Engineer: What surface does this minibinder cover on its target, a kinase from Serinicoccus?

The target sequence, possibly a single domain, is: MDQSEVVAVARARPWADQEWAAALLQRFPDVLAATVRRWDLVIERAHTDGVGLPVLEVRRGGEPAAVKFDDAGTDLGQQVRVMQAAAGRGYCRVLDHEADLGAALLERLGPSLARTTADGLAQVEVLVGLLEQAWELPLEVAQDEQPGEKASQLLAIVETEIADGGWVHRHTAAFDRAAALSRELVEHPDPDRVVVHGDAHSLNALQRPGGGYAFIDPDGFLCERDYDVGVALRDLMAELEQISGADGPAAAREWHRRQVASVSRRLGLEPDRVDAWAFVERVTTGVWLHRLGYVEEGERWLSTAGLLTSHAR

The 63-residue starting binder is: MDEEFKEAIRALARAVKESNGATVDEDKLDAFLDEIMKEDPPEGFKLFRRAFRLLARLLERRQ

Modelled complex:
Amino acid sequence: MDQSEVVAVARARPWADQEWAAALLQRFPDVLAATVRRWDLVIERAHTDGVGLPVLEVRRGGEPAAVKFDDAGTDLGQQVRVMQAAAGRGYCRVLDHEADLGAALLERLGPSLARTTADGLAQVEVLVGLLEQAWELPLEVAQDEQPGEKASQLLAIVETEIADGGWVHRHTAAFDRAAALSRELVEHPDPDRVVVHGDAHSLNALQRPGGGYAFIDPDGFLCERDYDVGVALRDLMAELEQISGADGPAAAREWHRRQVASVSRRLGLEPDRVDAWAFVERVTTGVWLHRLGYVEEGERWLSTAGLLTSHAR
Amino acid sequence: MDEEFKEAIRALARAVKESNGATVDEDKLDAFLDEIMKEDPPEGFKLFRRAFRLLARLLERRQ
């Protein structure tokens, strides 16, 4: 694949004709040429299904690899710090990094867990297994954050929406619970912190050619393990909707309780605290979607959170 | 954080709308972007990156 074809993929992005993109796209051909030259790469394919600069499938000396570039949505430097320190334990391997180019040479991985595995519980089992490896990182790898900073960020989102959002009236039980849980997390932070992934969901776990999975795209900040597990459990939304529709909301709550208990017991974590993080993350994700104008999807996230409250029938 | 990054989020949100047929309330999007632009740089940049990645996730899910 020629470099001009890779540039064409970048210029085909939905944002490519925007004024802010002009500098990025003007620089990209030179960055690409320098990257190919730096690592003596053969480009096999440019991924067309992303939103940023294209991820490349390449060969270096006949060995498969991938190239990722820095762009508006990525802190590639921090991702590389985390993944490089992990040395393949739970994370994609970093083969090399050229910070001045904003380019990383990575282990070539396959499709995401979201594409390979339809069952949400099977996805959670994979994510939890990867998290156990991921948490072994030295703490100095993380961006500096104060204890409780993530909880404070989430509480601020919830409180702002309660104060300003007329739509909150449709989801009073979910918002009240999210506010109460967020305040508890702010007031009683767990001092036992790790470098979390920070965004541990099935689109961020890619299949290895030899079997198993590896994380990509870590946020890599200091937080409690319960947060990462909460993010992984947050996405079990379709299952709650299906069980509630077939057997009522009490059946969905009981199913959810069992899954939280099972995962928490495996990890030596407190189920109520894991569930608190998962619940607050459901509500704040719905708030983000609502604020971004995706009102119907935001409503779905909040309605699902509502199923988990004691007020749901 | 300047108007260039704000326009990036708008363009991405429209691309997600076109890709999956979702309805987007553009007035809500504009109001939100105005609010995050008021934040001090480290915090505003975290919020911008969060918005960008959430929209990218929606685009990748497509089904």

Analyst: It covers a largely hydrophobic stretch of the kinase from W288 to Y294, a patch around W15, W20 and V51, and acidic residues including D219 and D235. All structures and binding outcomes here come from computation, and none from experiment.

Engineer: What does A51V do? The alanine, in binder helix 3, sits against target W288 and L292.

Analyst: The variant is expected to be a weaker binder than the starting design, which remains the current lead. No reliable pose emerges, but the space may be too tight for a branched side chain.

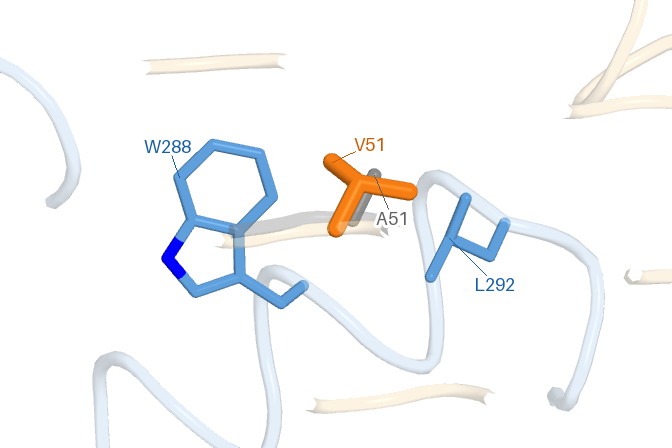
A51V beside target W288 and L292, with the old side chain gray, the new one orange and target residues blue. Only one of the repeated predictions is pictured each time, with dashes for its possible hydrogen bonds; the text goes by what most predictions agree on, which may be fewer bonds.

Engineer: And A15V, in helix 1, where the alanine touches target P14?

Analyst: Predicted binding is about the same, so it is not kept. Valine still meets P14, and its extra carbons apparently add little.

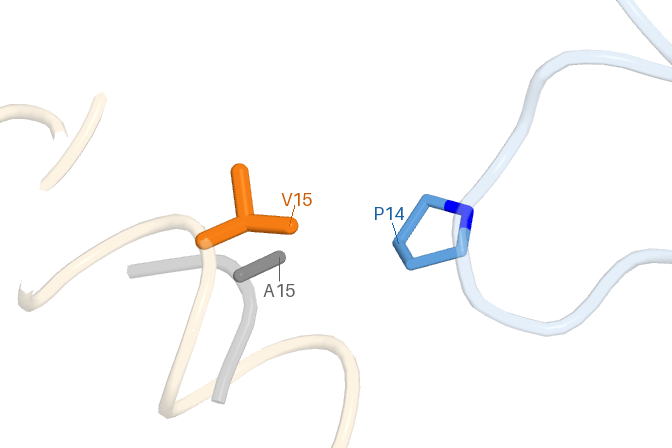
A15V beside target P14.

Engineer: Suppose E4D, A51L and R53K come together. Binder E4 touches target W20, A51 meets W288 and L292, and R53 forms a salt bridge with D219.

Analyst: A weaker binder is expected, with no dependable pose, and the set is dropped. Crowding at position 51 would fit the valine result too, though the three mutations cannot be separated here.

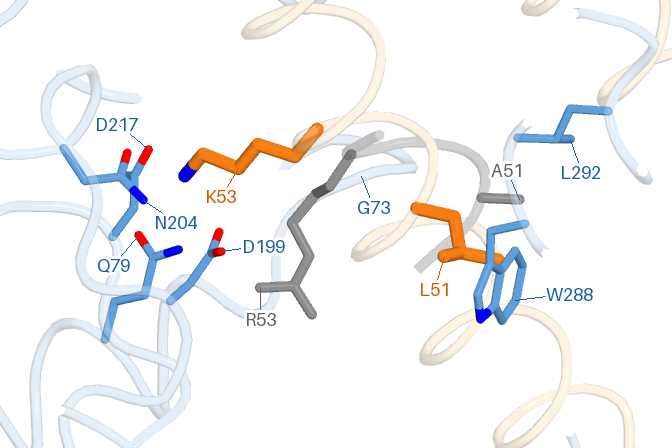
R53K and A51L laid onto the earlier design's pose, with target residues including D199, D217, W288 and L292.

Engineer: What about V24L? This binder loop residue rests on target G293 and Y294.

Analyst: That variant is expected to be a stronger binder and becomes the current lead. Leucine has the same partners, so the contacts alone do not explain the gain. Its longer reach, with the branch farther from the backbone, may fit this target loop better.

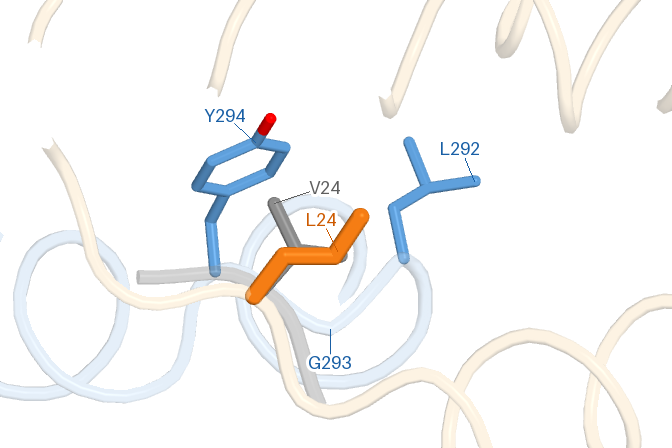
V24L beside target L292, G293 and Y294.

Engineer: How does L29E fare, in helix 2, where leucine lies against target L292?

Analyst: It is expected to be a far weaker binder, so L29 stays. The binder cannot be placed with confidence. Burying a charge where two leucines meet is probably costly.

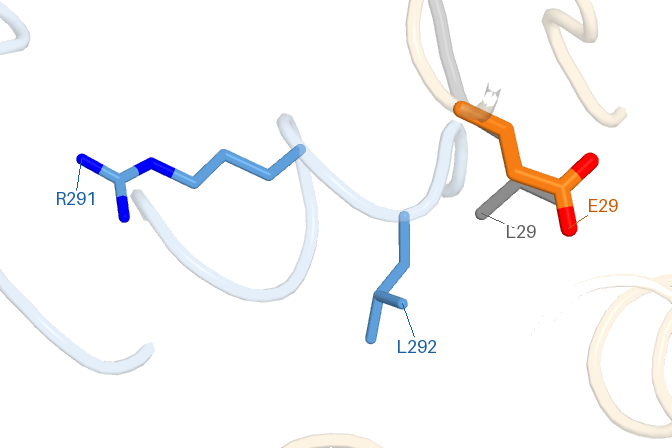
L29E beside target R291 and L292.

Engineer: And P42E? That proline in helix 3 has no consistent target contact.

Analyst: Expected binding hardly moves, and the current lead stands. Glutamate only grazes target W20 and A72, probably too lightly to matter.

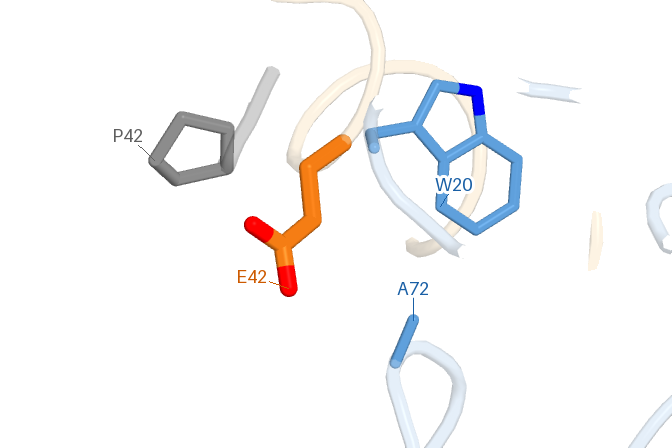
P42E near target W20 and A72, with the old binder laid onto the new pose.

Engineer: Take L24I, R53S and L58I together. In the current lead, L24 touches target G293 and Y294, R53 pairs with D199 and D219, and L58 meets L289.

Analyst: The prediction is a much weaker binder, and none is kept. I24 retains its partners, S53 loses both salt bridges, and I58 touches target T285, L289 and W301. The pose shifts, and helix 1 loses contacts with target W15 and W20. Lost charge pairing could contribute, as could either isoleucine.

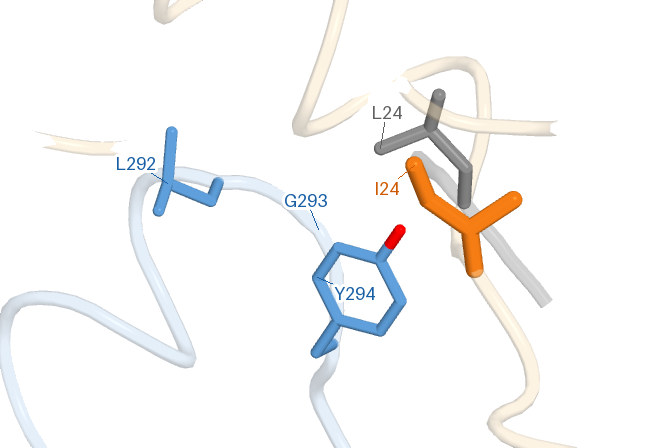
L24I beside target L292, G293 and Y294.

Engineer: What happens with K17A? The lysine, in helix 1, has a backbone hydrogen bond with target Y294.

Analyst: It is expected to bind about as well, and is not adopted. Alanine only brushes Y294, while binder L58 gains contact with that ring, which may compensate.

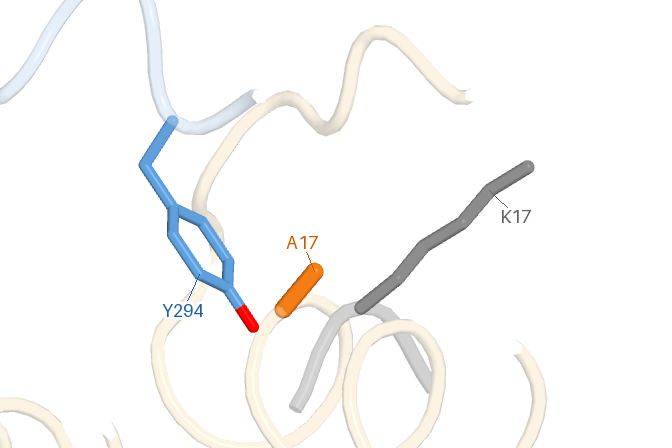
K17A beside target Y294.

Engineer: How about E4M, E7D and F32L? Binder E4 lies on target W20, E7 skims Q18 and W20, and F32 sits against W288, R291 and L292.

Analyst: Neither a stronger nor a weaker binder is expected, so the current lead holds. M4 touches target E19 and W20, with a backbone hydrogen bond to the latter. D7 and L32 keep the old partners, while binder A51 loses its contacts. Gains and losses may cancel.

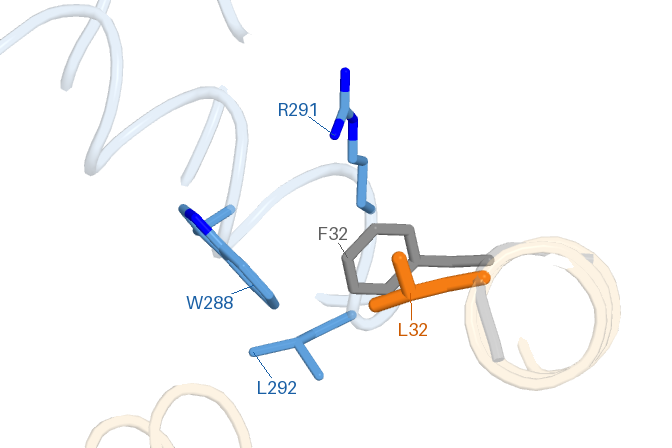
F32L beside target W288, R291 and L292.

Engineer: And R53K alone, where the arginine in helix 3 pairs with target D199 and D219?

Analyst: Predicted strength is essentially unchanged, and the variant is set aside. Lysine makes both salt bridges, suggesting that either positive side chain suits these aspartates.

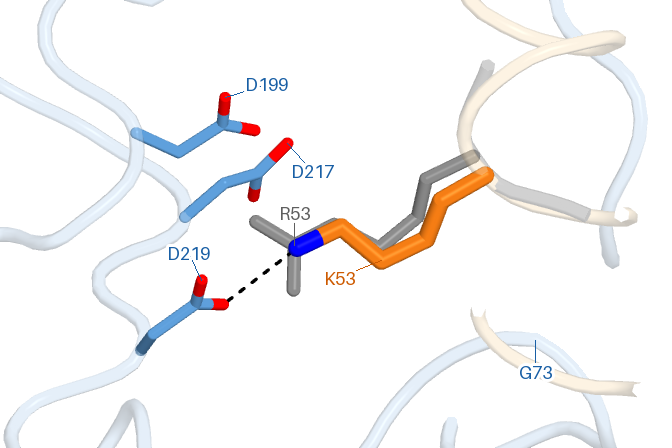
R53K among target G73, D199, D217 and D219.

Engineer: What of I9H? The isoleucine, in helix 1, makes only glancing contact with target L292.

Analyst: This is expected to be a far weaker binder, so I9 stays. There is no trustworthy pose, and such a slight contact does not explain the loss. Isoleucine may support the binder's own core, where polar histidine would fit poorly.

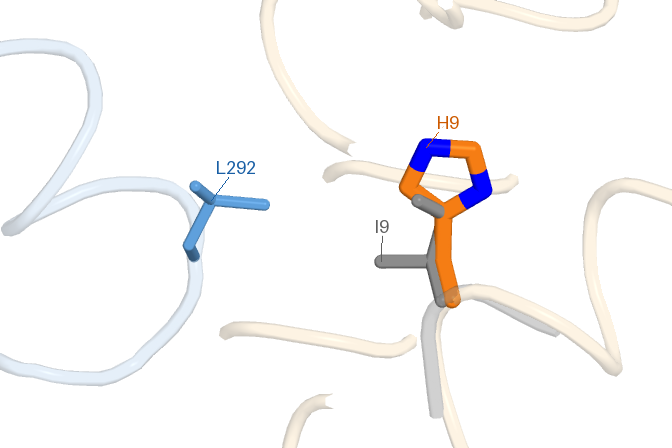
I9H near target L292.

Engineer: Consider A15S, K28R and R50Y. Binder A15 touches target P14, and K28 touches H290. Binder R50 pairs with target E281, hydrogen bonds to T285 and lies on W288, near the like charges of K150 and R234.

Analyst: A comparable binder is expected, and the current lead is unchanged. S15 still meets P14. R28 gains a salt bridge to target E161, a hydrogen bond to H290 and broader packing, while Y50 keeps only W288. Gains at one position might offset losses at another.

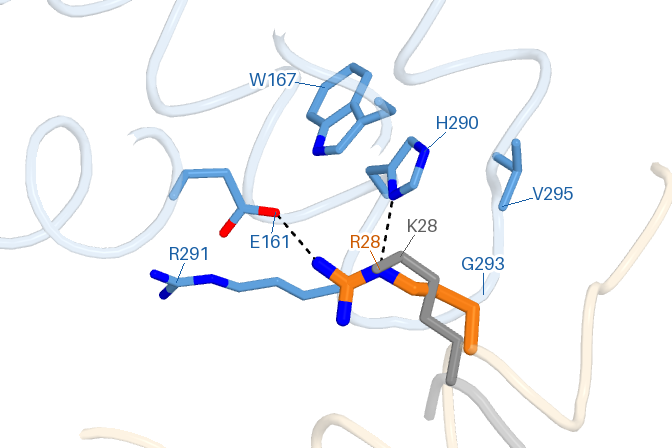
K28R among target E161, W167, H290, R291, G293 and V295.

Engineer: What if K28R comes with R53K and R61L? Binder K28 touches target H290, R53 pairs with D199 and D219, and R61, just past helix 3, scarcely reaches L203.

Analyst: Together they are expected to give a stronger binder, and all three join V24L in the current lead. R28 again bonds with target E161 and H290, despite the positive R291 nearby. K53 keeps both salt bridges, and L61 settles against target L203. Since R53K alone changes little, arginine's added bonds or the leucine pairing may be responsible, but neither is isolated.

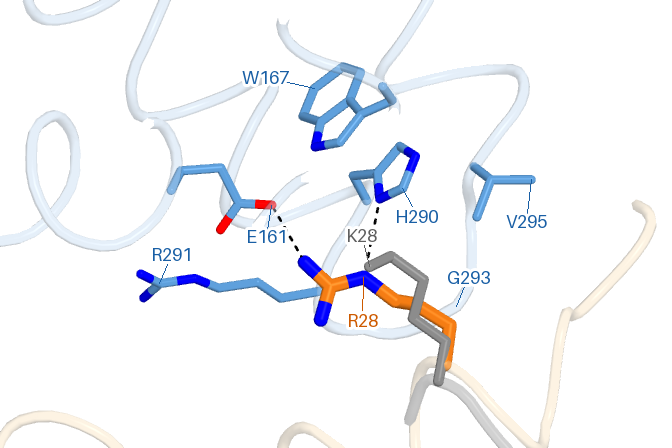
K28R with target E161, W167, H290, R291, G293 and V295.

Engineer: And L24I by itself, replacing the leucine on target G293 and Y294?

Analyst: A far weaker binder is expected, so leucine stays. Isoleucine touches the same residues, but binder R28 loses its hydrogen bond to target H290 and its contact with G293. Isoleucine and valine both branch next to the backbone, a shape that may sit poorly in this loop. This mutation could also account for some of the loss in the variant with R53S and L58I.

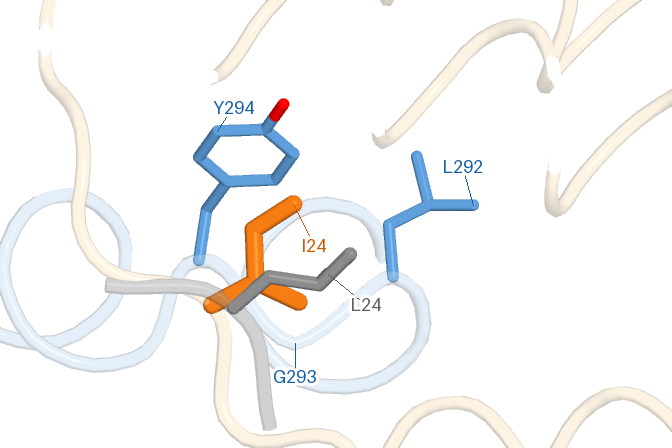
L24I with target L292, G293 and Y294.

Engineer: What does F5L do, in helix 1, where phenylalanine touches target A72?

Analyst: Expected binding stays level, and the mutation is not carried forward. Leucine makes no lasting target contact, so that touch probably contributes little.

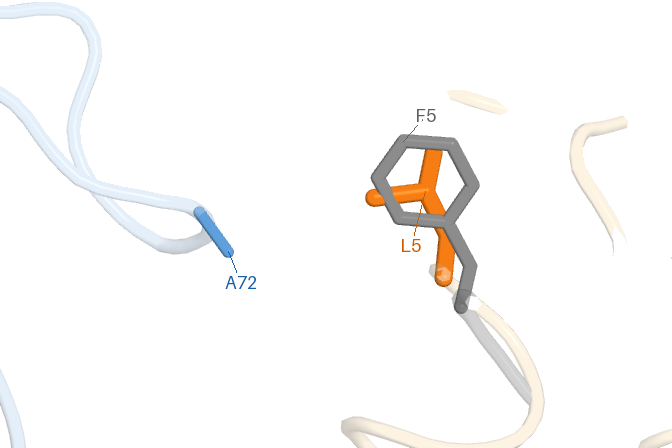
F5L near target A72.

Engineer: And A8Y? This alanine in helix 1 lies against target W20.

Analyst: The variant is expected to be a stronger binder and takes over as the current lead. Tyrosine keeps W20 and also reaches target W15 and A72. Its ring plausibly fills space beside the tryptophans that alanine leaves empty.

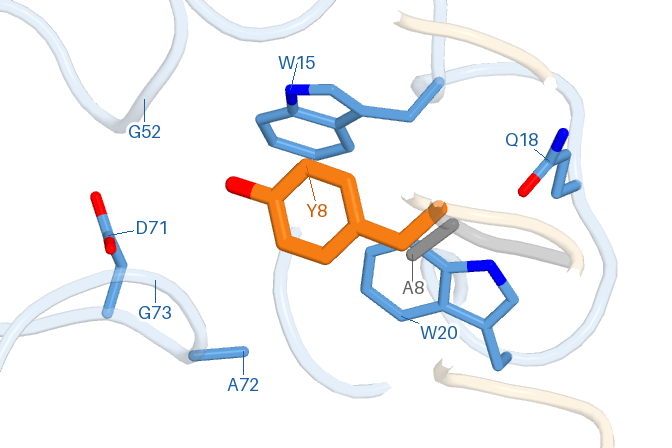
A8Y among target residues including W15, W20 and A72.

Engineer: How about L54W, in helix 3, where leucine contacts target W288, L289 and L292?

Analyst: It is expected to be a weaker binder, so L54 stays. Tryptophan keeps target W288 but trades L289 and L292 for R234 and T285. The ring seems too bulky for the hydrophobic recess and ends up among more polar neighbors.

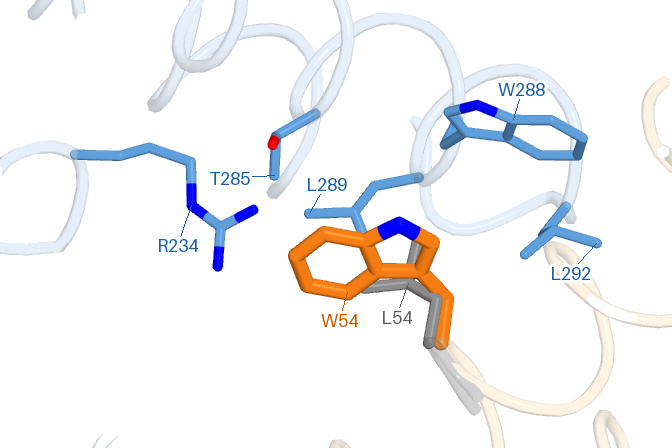
L54W among target R234, T285, W288, L289 and L292.

Engineer: Which design comes out best overall?

Analyst: The one carrying A8Y, V24L, K28R, R53K and R61L. It is expected to be a far stronger binder than the starting design, and its interface is predicted with confidence.

Its sequence is: MDEEFKEYIRALARAVKESNGATLDEDRLDAFLDEIMKEDPPEGFKLFRRAFKLLARLLELRQ

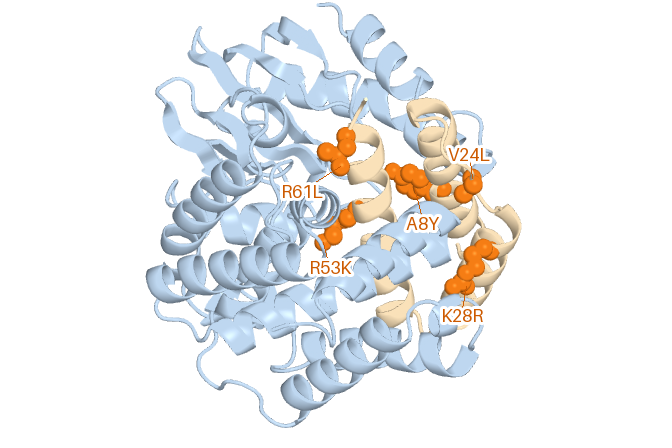
The whole final complex, with the target pale blue, the binder pale orange and the side chains that differ from the start as orange spheres.

Engineer: So what does this target want from a binder?

Analyst: The predictions favor a closely fitted hydrophobic face over target W288, L289 and L292, with a small alanine at binder position 51 and leucines at 29 and 54. They favor leucine at binder position 24 against target G293 and Y294, and tyrosine at 8 beside target W15 and W20. Either lysine or arginine serves at binder position 53, facing target D199 and D219. Arginine at 28, toward target E161 and H290, and leucine at 61, on target L203, are supported only as part of a combination.

The predictions argue against larger side chains at binder positions 51 and 54, branching next to the backbone at 24, a negative charge at 29 and histidine in place of I9. Added bulk appears to help where the target leaves room for it, and side chains with the same partners can still differ greatly in predicted binding.